Side-chain substitutions in a minibinder for a bacterial dioxygenase domain

The starting design is a 67-residue minibinder that lays two helices against its target, the prolyl 4-hydroxylase alpha subunit Fe(2+) 2OG dioxygenase domain-containing protein of a Rhodospirillaceae bacterium.

Target sequence: MFPFRPEEAFEVNLDLEIELLTIEGTTNQVVIADNFYKNPDMVRQIILNSPYPIWKDQPDTKNFKDYYDCRQSIYLPYERAQNVVQQIAEQFLGITQHTLEPIFNSNIFRLITEQPPNSQPFPHDDGNLIAALVMLNTEEECSGGTGFYRSKSPQADRMPADSDQHKALHDQIFTGSNYESGTDYFMQDYDKYWELLGIIPMKYNRLLVYPGIFFHGAWHEERSFKDCYRINQAMFLRDVTYDMNFWGS

Starting binder: SQLEFLIYLAEYYIENLPKFIEAYEKQAKKIYPGITDEQVKEYVEYLEKQLEELKEVKEELIEELKQ

Computed backbone of the complex, before any changes:
Amino acid sequence: MFPFRPEEAFEVNLDLEIELLTIEGTTNQVVIADNFYKNPDMVRQIILNSPYPIWKDQPDTKNFKDYYDCRQSIYLPYERAQNVVQQIAEQFLGITQHTLEPIFNSNIFRLITEQPPNSQPFPHDDGNLIAALVMLNTEEECSGGTGFYRSKSPQADRMPADSDQHKALHDQIFTGSNYESGTDYFMQDYDKYWELLGIIPMKYNRLLVYPGIFFHGAWHEERSFKDCYRINQAMFLRDVTYDMNFWGS
Amino acid sequence: SQLEFLIYLAEYYIENLPKFIEAYEKQAKKIYPGITDEQVKEYVEYLEKQLEELKEVKEELIEELKQ
Repeated sequence: MFPFRPEEAFEVNLDLEIELLTIEGTTNQVVIADNFYKNPDMVRQIILNSPYPIWKDQPDTKNFKDYYDCRQSIYLPYERAQNVVQQIAEQFLGITQHTLEPIFNSNIFRLITEQPPNSQPFPHDDGNLIAALVMLNTEEECSGGTGFYRSKSPQADRMPADSDQHKALHDQIFTGSNYESGTDYFMQDYDKYWELLGIIPMKYNRLLVYPGIFFHGAWHEERSFKDCYRINQAMFLRDVTYDMNFWGS
Repeated sequence: SQLEFLIYLAEYYIENLPKFIEAYEKQAKKIYPGITDEQVKEYVEYLEKQLEELKEVKEELIEELKQ
């Protein structure tokens, strides 16, 4: 049975159960679909067995547990999965203007290590992107999830769509002091600056889709992922009707 | 069997990475407004080095499989 073809790994289940969720205390809506991939174990094997030269921004090491965030950006046959994500975003997130475009090379695999004490991954936005995450930790490994936040000063549940307003709010929320307290990925004392509104729990083979203007980040339970990496696959679409620059890639 | 999977995956990346490099060179300025020719060249050189390392890894895996 080995080797299998990468195209087989990215086959999506036909009968997805789509759930639209509203983040408590807001009008912000996100979508989940469980059992997203037909063969999620194959996607995991691609991630865990990819040779080190394809990992972007990693030092030469055989031991990923020393890094808090490893990203992989390569050409893989994920277009069918990305098309399903596009359909879900259009149908359930109220995006009705034929405005979503796939981002070239937007498939990112992430391996994330145990967090430092009293920290969380930096809460952030992704601008005019629509983000999709496939959660790829097994049931035995699952912990935490994806957190959605409200900024405290100034108080905001999301970024505005206008580029000038986005920059102005960004400069108010993301001051130098907010970035000085953590590592490159983890923010110390995050709850001084951010109110957690809710968590979408991690679940093996769960798709989560959300607008990038919502403040979010991975949510780690204390001392999780000591003996394994937190594993996800991210995919992005660009909403070209927003008057703002693309933030991450 | 595990070695066969690793070799197959390395071959897949080796086959597709040149296609990605070509597409990136043609589209980078559309994808990333403000990117310079020097930045494009530097990333392409990084990817070409990655490709060479993948070929070395594949050769090592094939030799290990023969043992």

The first helix runs from target F2 and N49, past L76, to F104, while the second covers target P51, P53 and I54. Structures and binding effects alike are computed by a model, not measured. Each candidate is built from and compared with the reference, the best design so far.

The first candidate changes S to G at position 1 and F to Y at position 5. S1 has no steady contact, while F5 rests on target F2, F4, Q45 and N49. Predicted binding is reduced, and the model cannot place the binder confidently. The added hydroxyl may suit this patch poorly, although the glycine could also contribute.

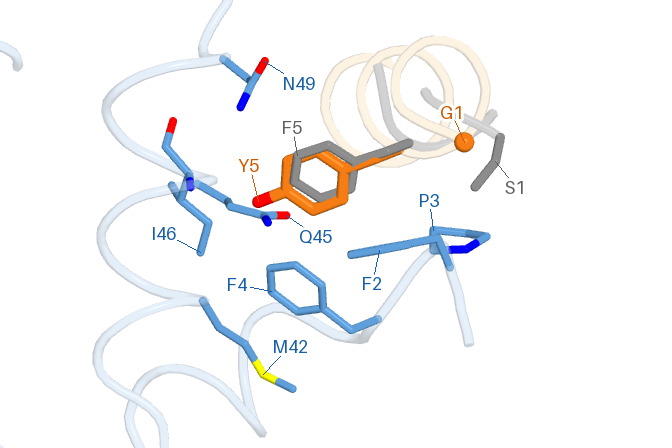
F to Y at position 5 and S to G at position 1, laid onto the reference pose near target F2, F4, Q45 and N49, with old side chains gray, new ones orange and target residues blue. The close-ups each come from a single predicted structure, whose polar contacts are dashed; the discussion ignores those that don't recur across predictions.

Next come E to K at position 11, which has no steady partner, and L to M at position 54, which touches target P51, P53 and I54. The modelled interface deteriorates. No reliable pose remains to show which substitution is responsible.

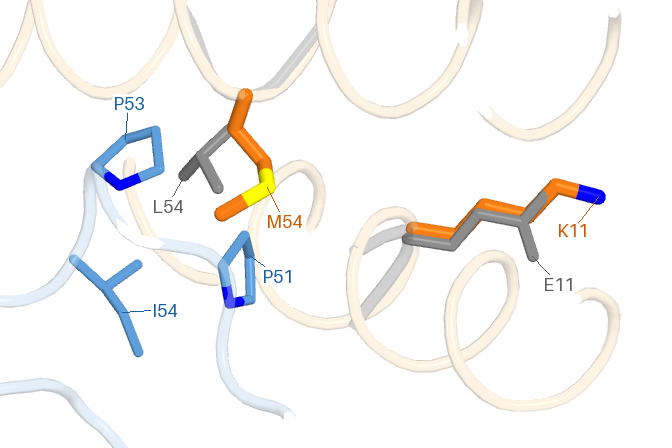
L to M at position 54 and E to K at position 11, overlaid on the reference pose with target P51, P53 and I54.

Another candidate pairs L to M at position 9 with L to F at position 54. L9 lies against target I46 and N49, and L54 against the proline patch. Predicted affinity decreases and the pose is uncertain. Either site may prefer the compact branching of leucine.

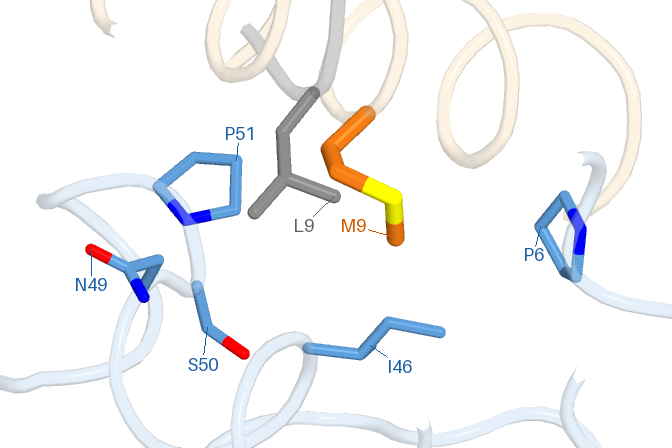
L to M at position 9, beside target P6, I46 and N49.

L to M at position 54 now appears alone, over target P51, P53 and I54. By the model, this candidate is less likely to bind, and its placement is unclear. Since methionine is also nonpolar, shape probably matters here as well as hydrophobicity.

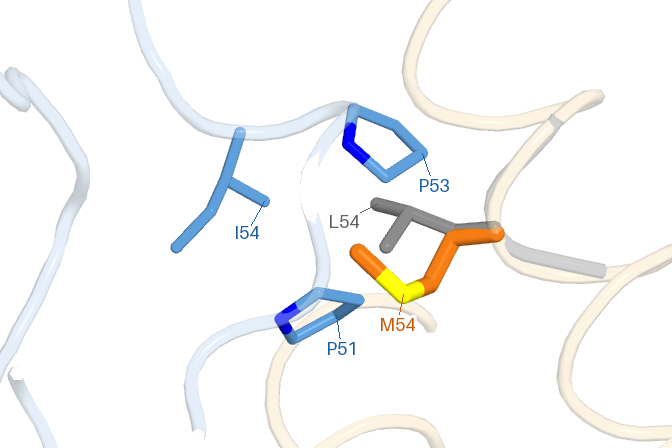
L to M at position 54, laid onto the reference pose beside target P51, P53 and I54.

Y to W at position 8 is combined with Y to W at position 24. Y8 leans on target R5 and P6, whereas Y24 only grazes target F104. Predicted binding is reduced. Without a dependable pose, neither larger ring can be singled out.

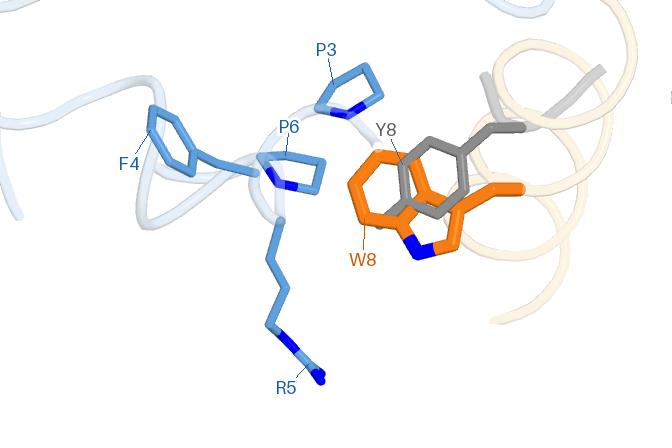
Y to W at position 8, near target F4, R5 and P6.

L to N at position 6 replaces a side chain resting on target N49. The modelled interface deteriorates, leaving no settled pose. Asparagine could in principle hydrogen-bond to that amide, but it may be too short to make up for the lost packing.

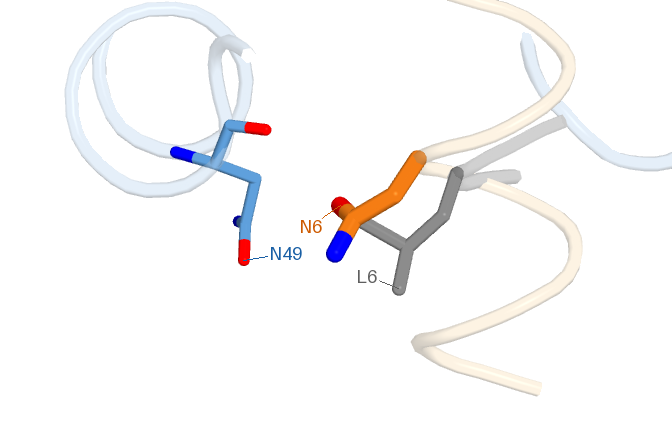
L to N at position 6, beside target N49.

The following candidate carries Y to E at position 12 and Y to S at position 13. Y12 touches target P6, L76 and P77; Y13 hydrogen-bonds to target S50 and contacts P51, I54 and L76. Predicted affinity decreases, with no trustworthy placement. Removing both rings plausibly uncovers nonpolar target surface.

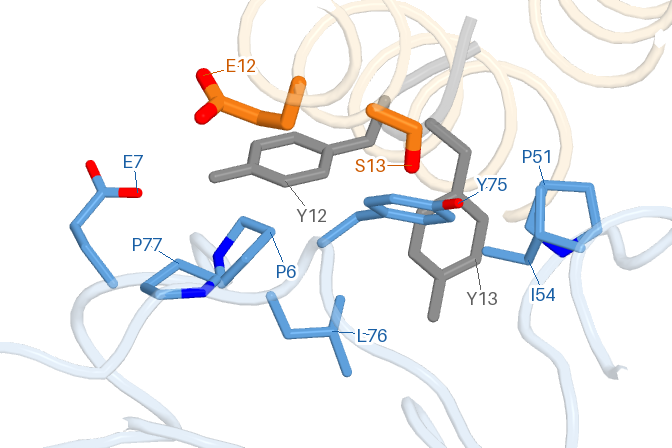
Y to E at position 12 and Y to S at position 13, among target P6, P51, I54, L76 and P77.

L to Q at position 6, against target N49, accompanies Y to E at position 12, against target P6, L76 and P77. The model finds binding less likely and the pose ambiguous. A carboxylate may be unwelcome among those nonpolar residues, though its effect is not isolated.

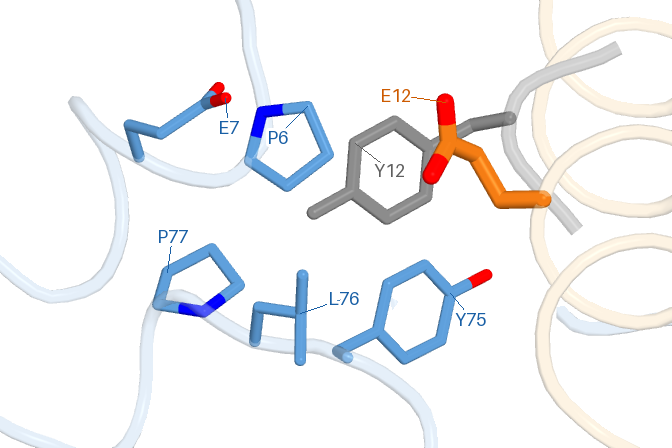
Y to E at position 12, near target P6, E7, L76 and P77.

In the second helix, Q to W at position 50 joins L to F at position 54. Q50 hydrogen-bonds to the backbone of target P53, and both old residues touch target I54. Predicted binding is reduced and no clear pose emerges. The bulky rings may crowd this patch.

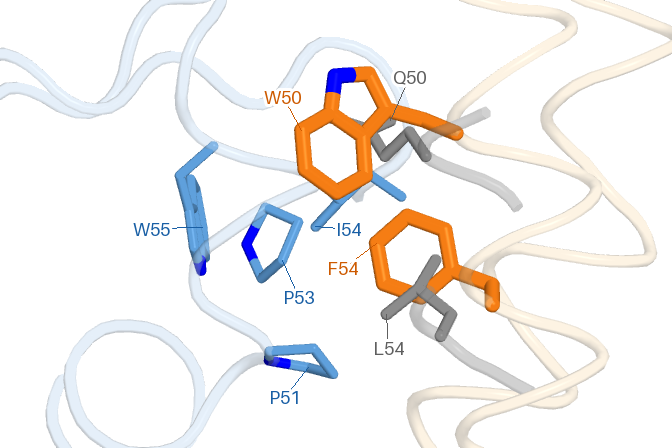
Q to W at position 50 and L to F at position 54, with target P51, P53, I54 and W55.

Y to F at position 12 removes a hydroxyl from the ring touching target P6, L76 and P77, while Q to E at position 50 replaces the amide bonded to target P53. Predicted affinity decreases, and the placement is unreliable. Glutamate cannot donate a hydrogen bond to a backbone carbonyl, which is one possible cause; the missing hydroxyl is another.

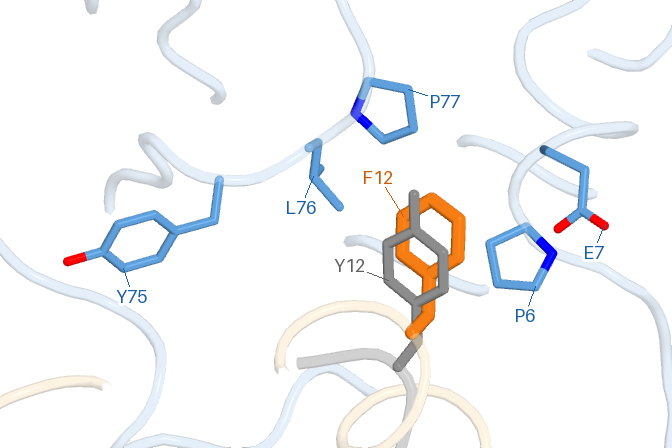
Y to F at position 12, beside target P6, E7, L76 and P77.

F to Y at position 20, which contacts target F104 and N105, is paired with L to M at position 54 on the proline patch. The modelled interface deteriorates and has no well-defined pose. The methionine is unfavorable alone, so this says little about the tyrosine.

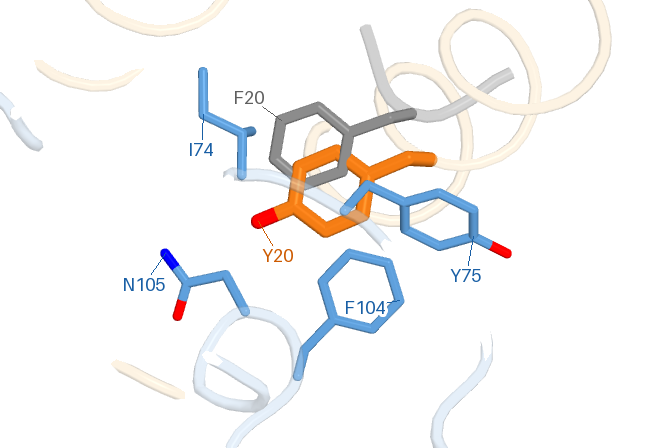
F to Y at position 20, near target I74, Y75, F104 and N105.

With the starting design still the reference, N to E at position 16 is combined with K to R at position 30. N16 brushes target Y75, and K30 has no steady partner. Predicted binding is improved, and this candidate becomes the reference. R30 forms a salt bridge with target E101, while E16 makes no lasting contact. The bridge is a plausible cause, but the substitutions are not tested separately.

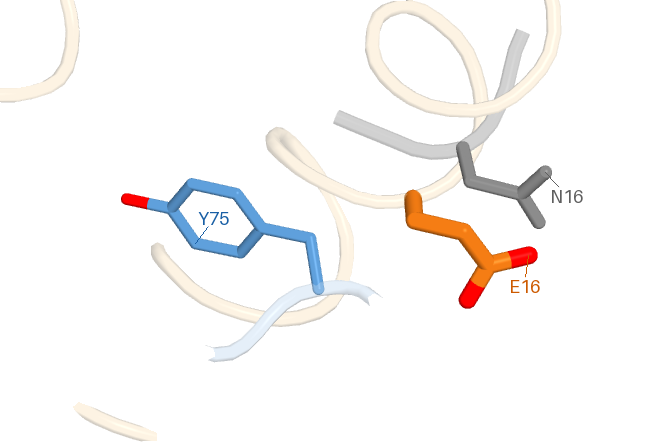
N to E at position 16, beside target Y75.

L to R at position 6 again replaces the leucine lying on target N49. Predicted affinity increases greatly, and R6 is carried forward. Arginine keeps the packing against N49 and adds a hydrogen bond to it. Nearby, binder L9 gains contact with target P6, and binder Y12 touches target R5 and hydrogen-bonds to E7, although binder F5 loses target F4. A long nonpolar stem with a donor at its tip probably supplies what leucine and asparagine each offer only in part.

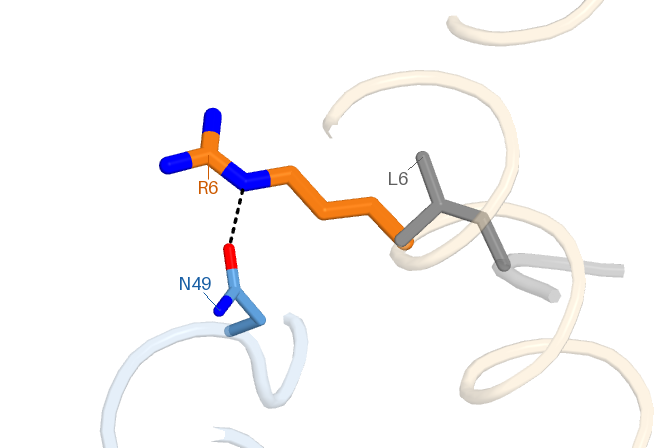
L to R at position 6, beside target N49.

Y to W at position 8 now comes with A to V at position 23. Y8 touches target F2 and P6 and hydrogen-bonds to the F4 backbone; A23 only skims target F104. Predicted binding is essentially unchanged, so the reference stays. W8 keeps the hydrogen bond and adds packing on target F4 and R5, while V23 finds no steady partner. Additional contact does not necessarily bring a better prediction.

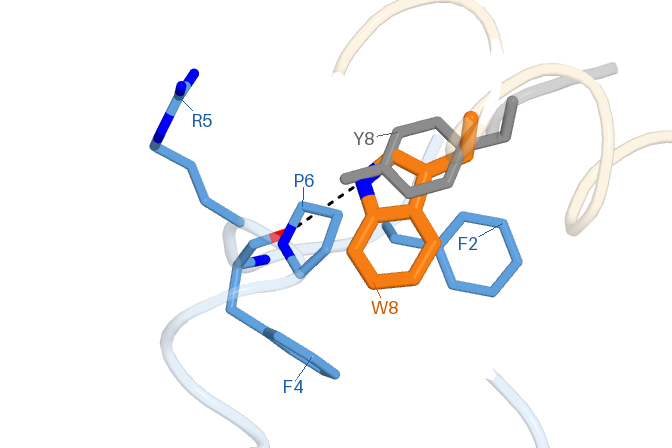
Y to W at position 8, among target F2, F4, R5 and P6.

A to K at position 23 and Q to K at position 50 replace, respectively, the light contact with target F104 and the bond to the target P53 backbone. The modelled interface improves, and both lysines enter the reference. K23 hydrogen-bonds to target Y78 and forms a salt bridge with E79. K50 lies along target P53 and I74, bonds to the W55 backbone and pairs with D57, which binder Y46 now also engages. Both lysines appear to complement acidic target sites, though their shares of the gain are unknown.

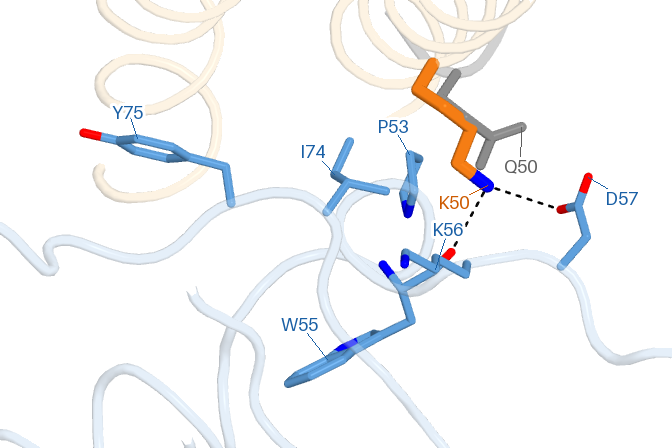
Q to K at position 50, near target P53, W55, D57 and I74.

The next candidate has L to W at position 9 and K to V at position 23. L9 sits among target P6, I46 and N49, and K23 engages target Y78 and E79. Binding is far less likely, by the model, and no convincing pose is found. Tryptophan may overfill the leucine's site, and valine cannot make lysine's polar contacts; either could matter.

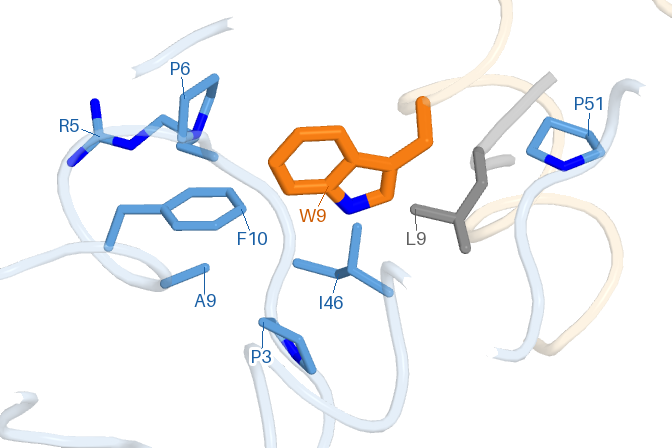
L to W at position 9, among target P6, F10, I46 and P51.

R to E at position 6 reverses the charge of the residue that covers and hydrogen-bonds to target N49. Predicted affinity decreases sharply. E6 hardly reaches N49 and, despite some new contacts around target F104 and N105, salt bridges are lost from binder E16 to target R5 and from binder K49 to target D57. Glutamate is shorter and lacks a donor, which may loosen this site and shift the whole binder.

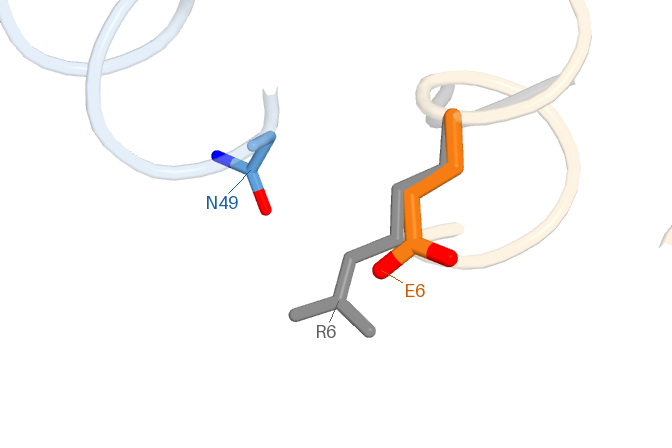
R to E at position 6, beside target N49.

F to L at position 5 is tried with Y to D at position 24. F5 contacts target F2, Q45, I46 and N49, while Y24 has no steady partner. Predicted binding is greatly reduced. L5 retains only target F2 and N49, D24 meets target F104, and binder Y46 loses its packing on target D57. The smaller side chain may underfill its site, or the aspartate may sit poorly against an aromatic ring.

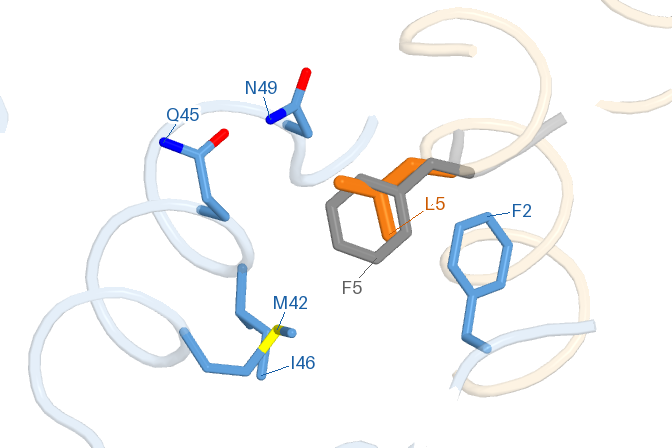
F to L at position 5, among target F2, Q45, I46 and N49.

The best design overall carries L to R at position 6, N to E at position 16, A to K at position 23, K to R at position 30 and Q to K at position 50. Its interface is confidently modelled, and its predicted binding is far better than that of the start.

Final binder: SQLEFRIYLAEYYIEELPKFIEKYEKQAKRIYPGITDEQVKEYVEYLEKKLEELKEVKEELIEELKQ

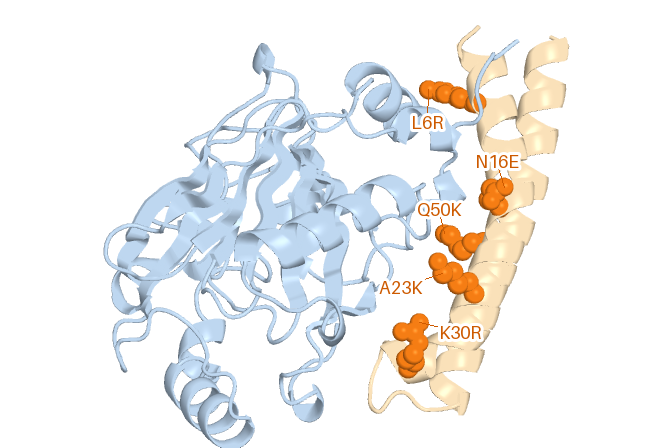
The whole final complex, with the target pale blue, the binder pale orange and side chains that differ from the start as orange spheres.

Against this target, the predictions favor a closely fitted nonpolar core. Binder F5 and L9 cover the surface around target I46, Y8 and Y12 flank target P6, Y13 bonds to target S50, and L54 fits the patch at target P51, P53 and I54. The clearest single preferences are leucine at position 54 and, at position 6, a long hydrogen-bond donor such as arginine facing target N49.

Around that core, the predictions favor complementary charges, with the caveat that these were tested in pairs. In the final complex, binder K23, R30 and K50 meet target E79, E101 and D57, and binder E16 meets target R5. Asparagine or glutamate at position 6 and methionine at position 54 are best avoided. Combined substitutions also argue, less directly, against shrinking position 5, enlarging position 9 or 54, and removing the rings at positions 12 and 13.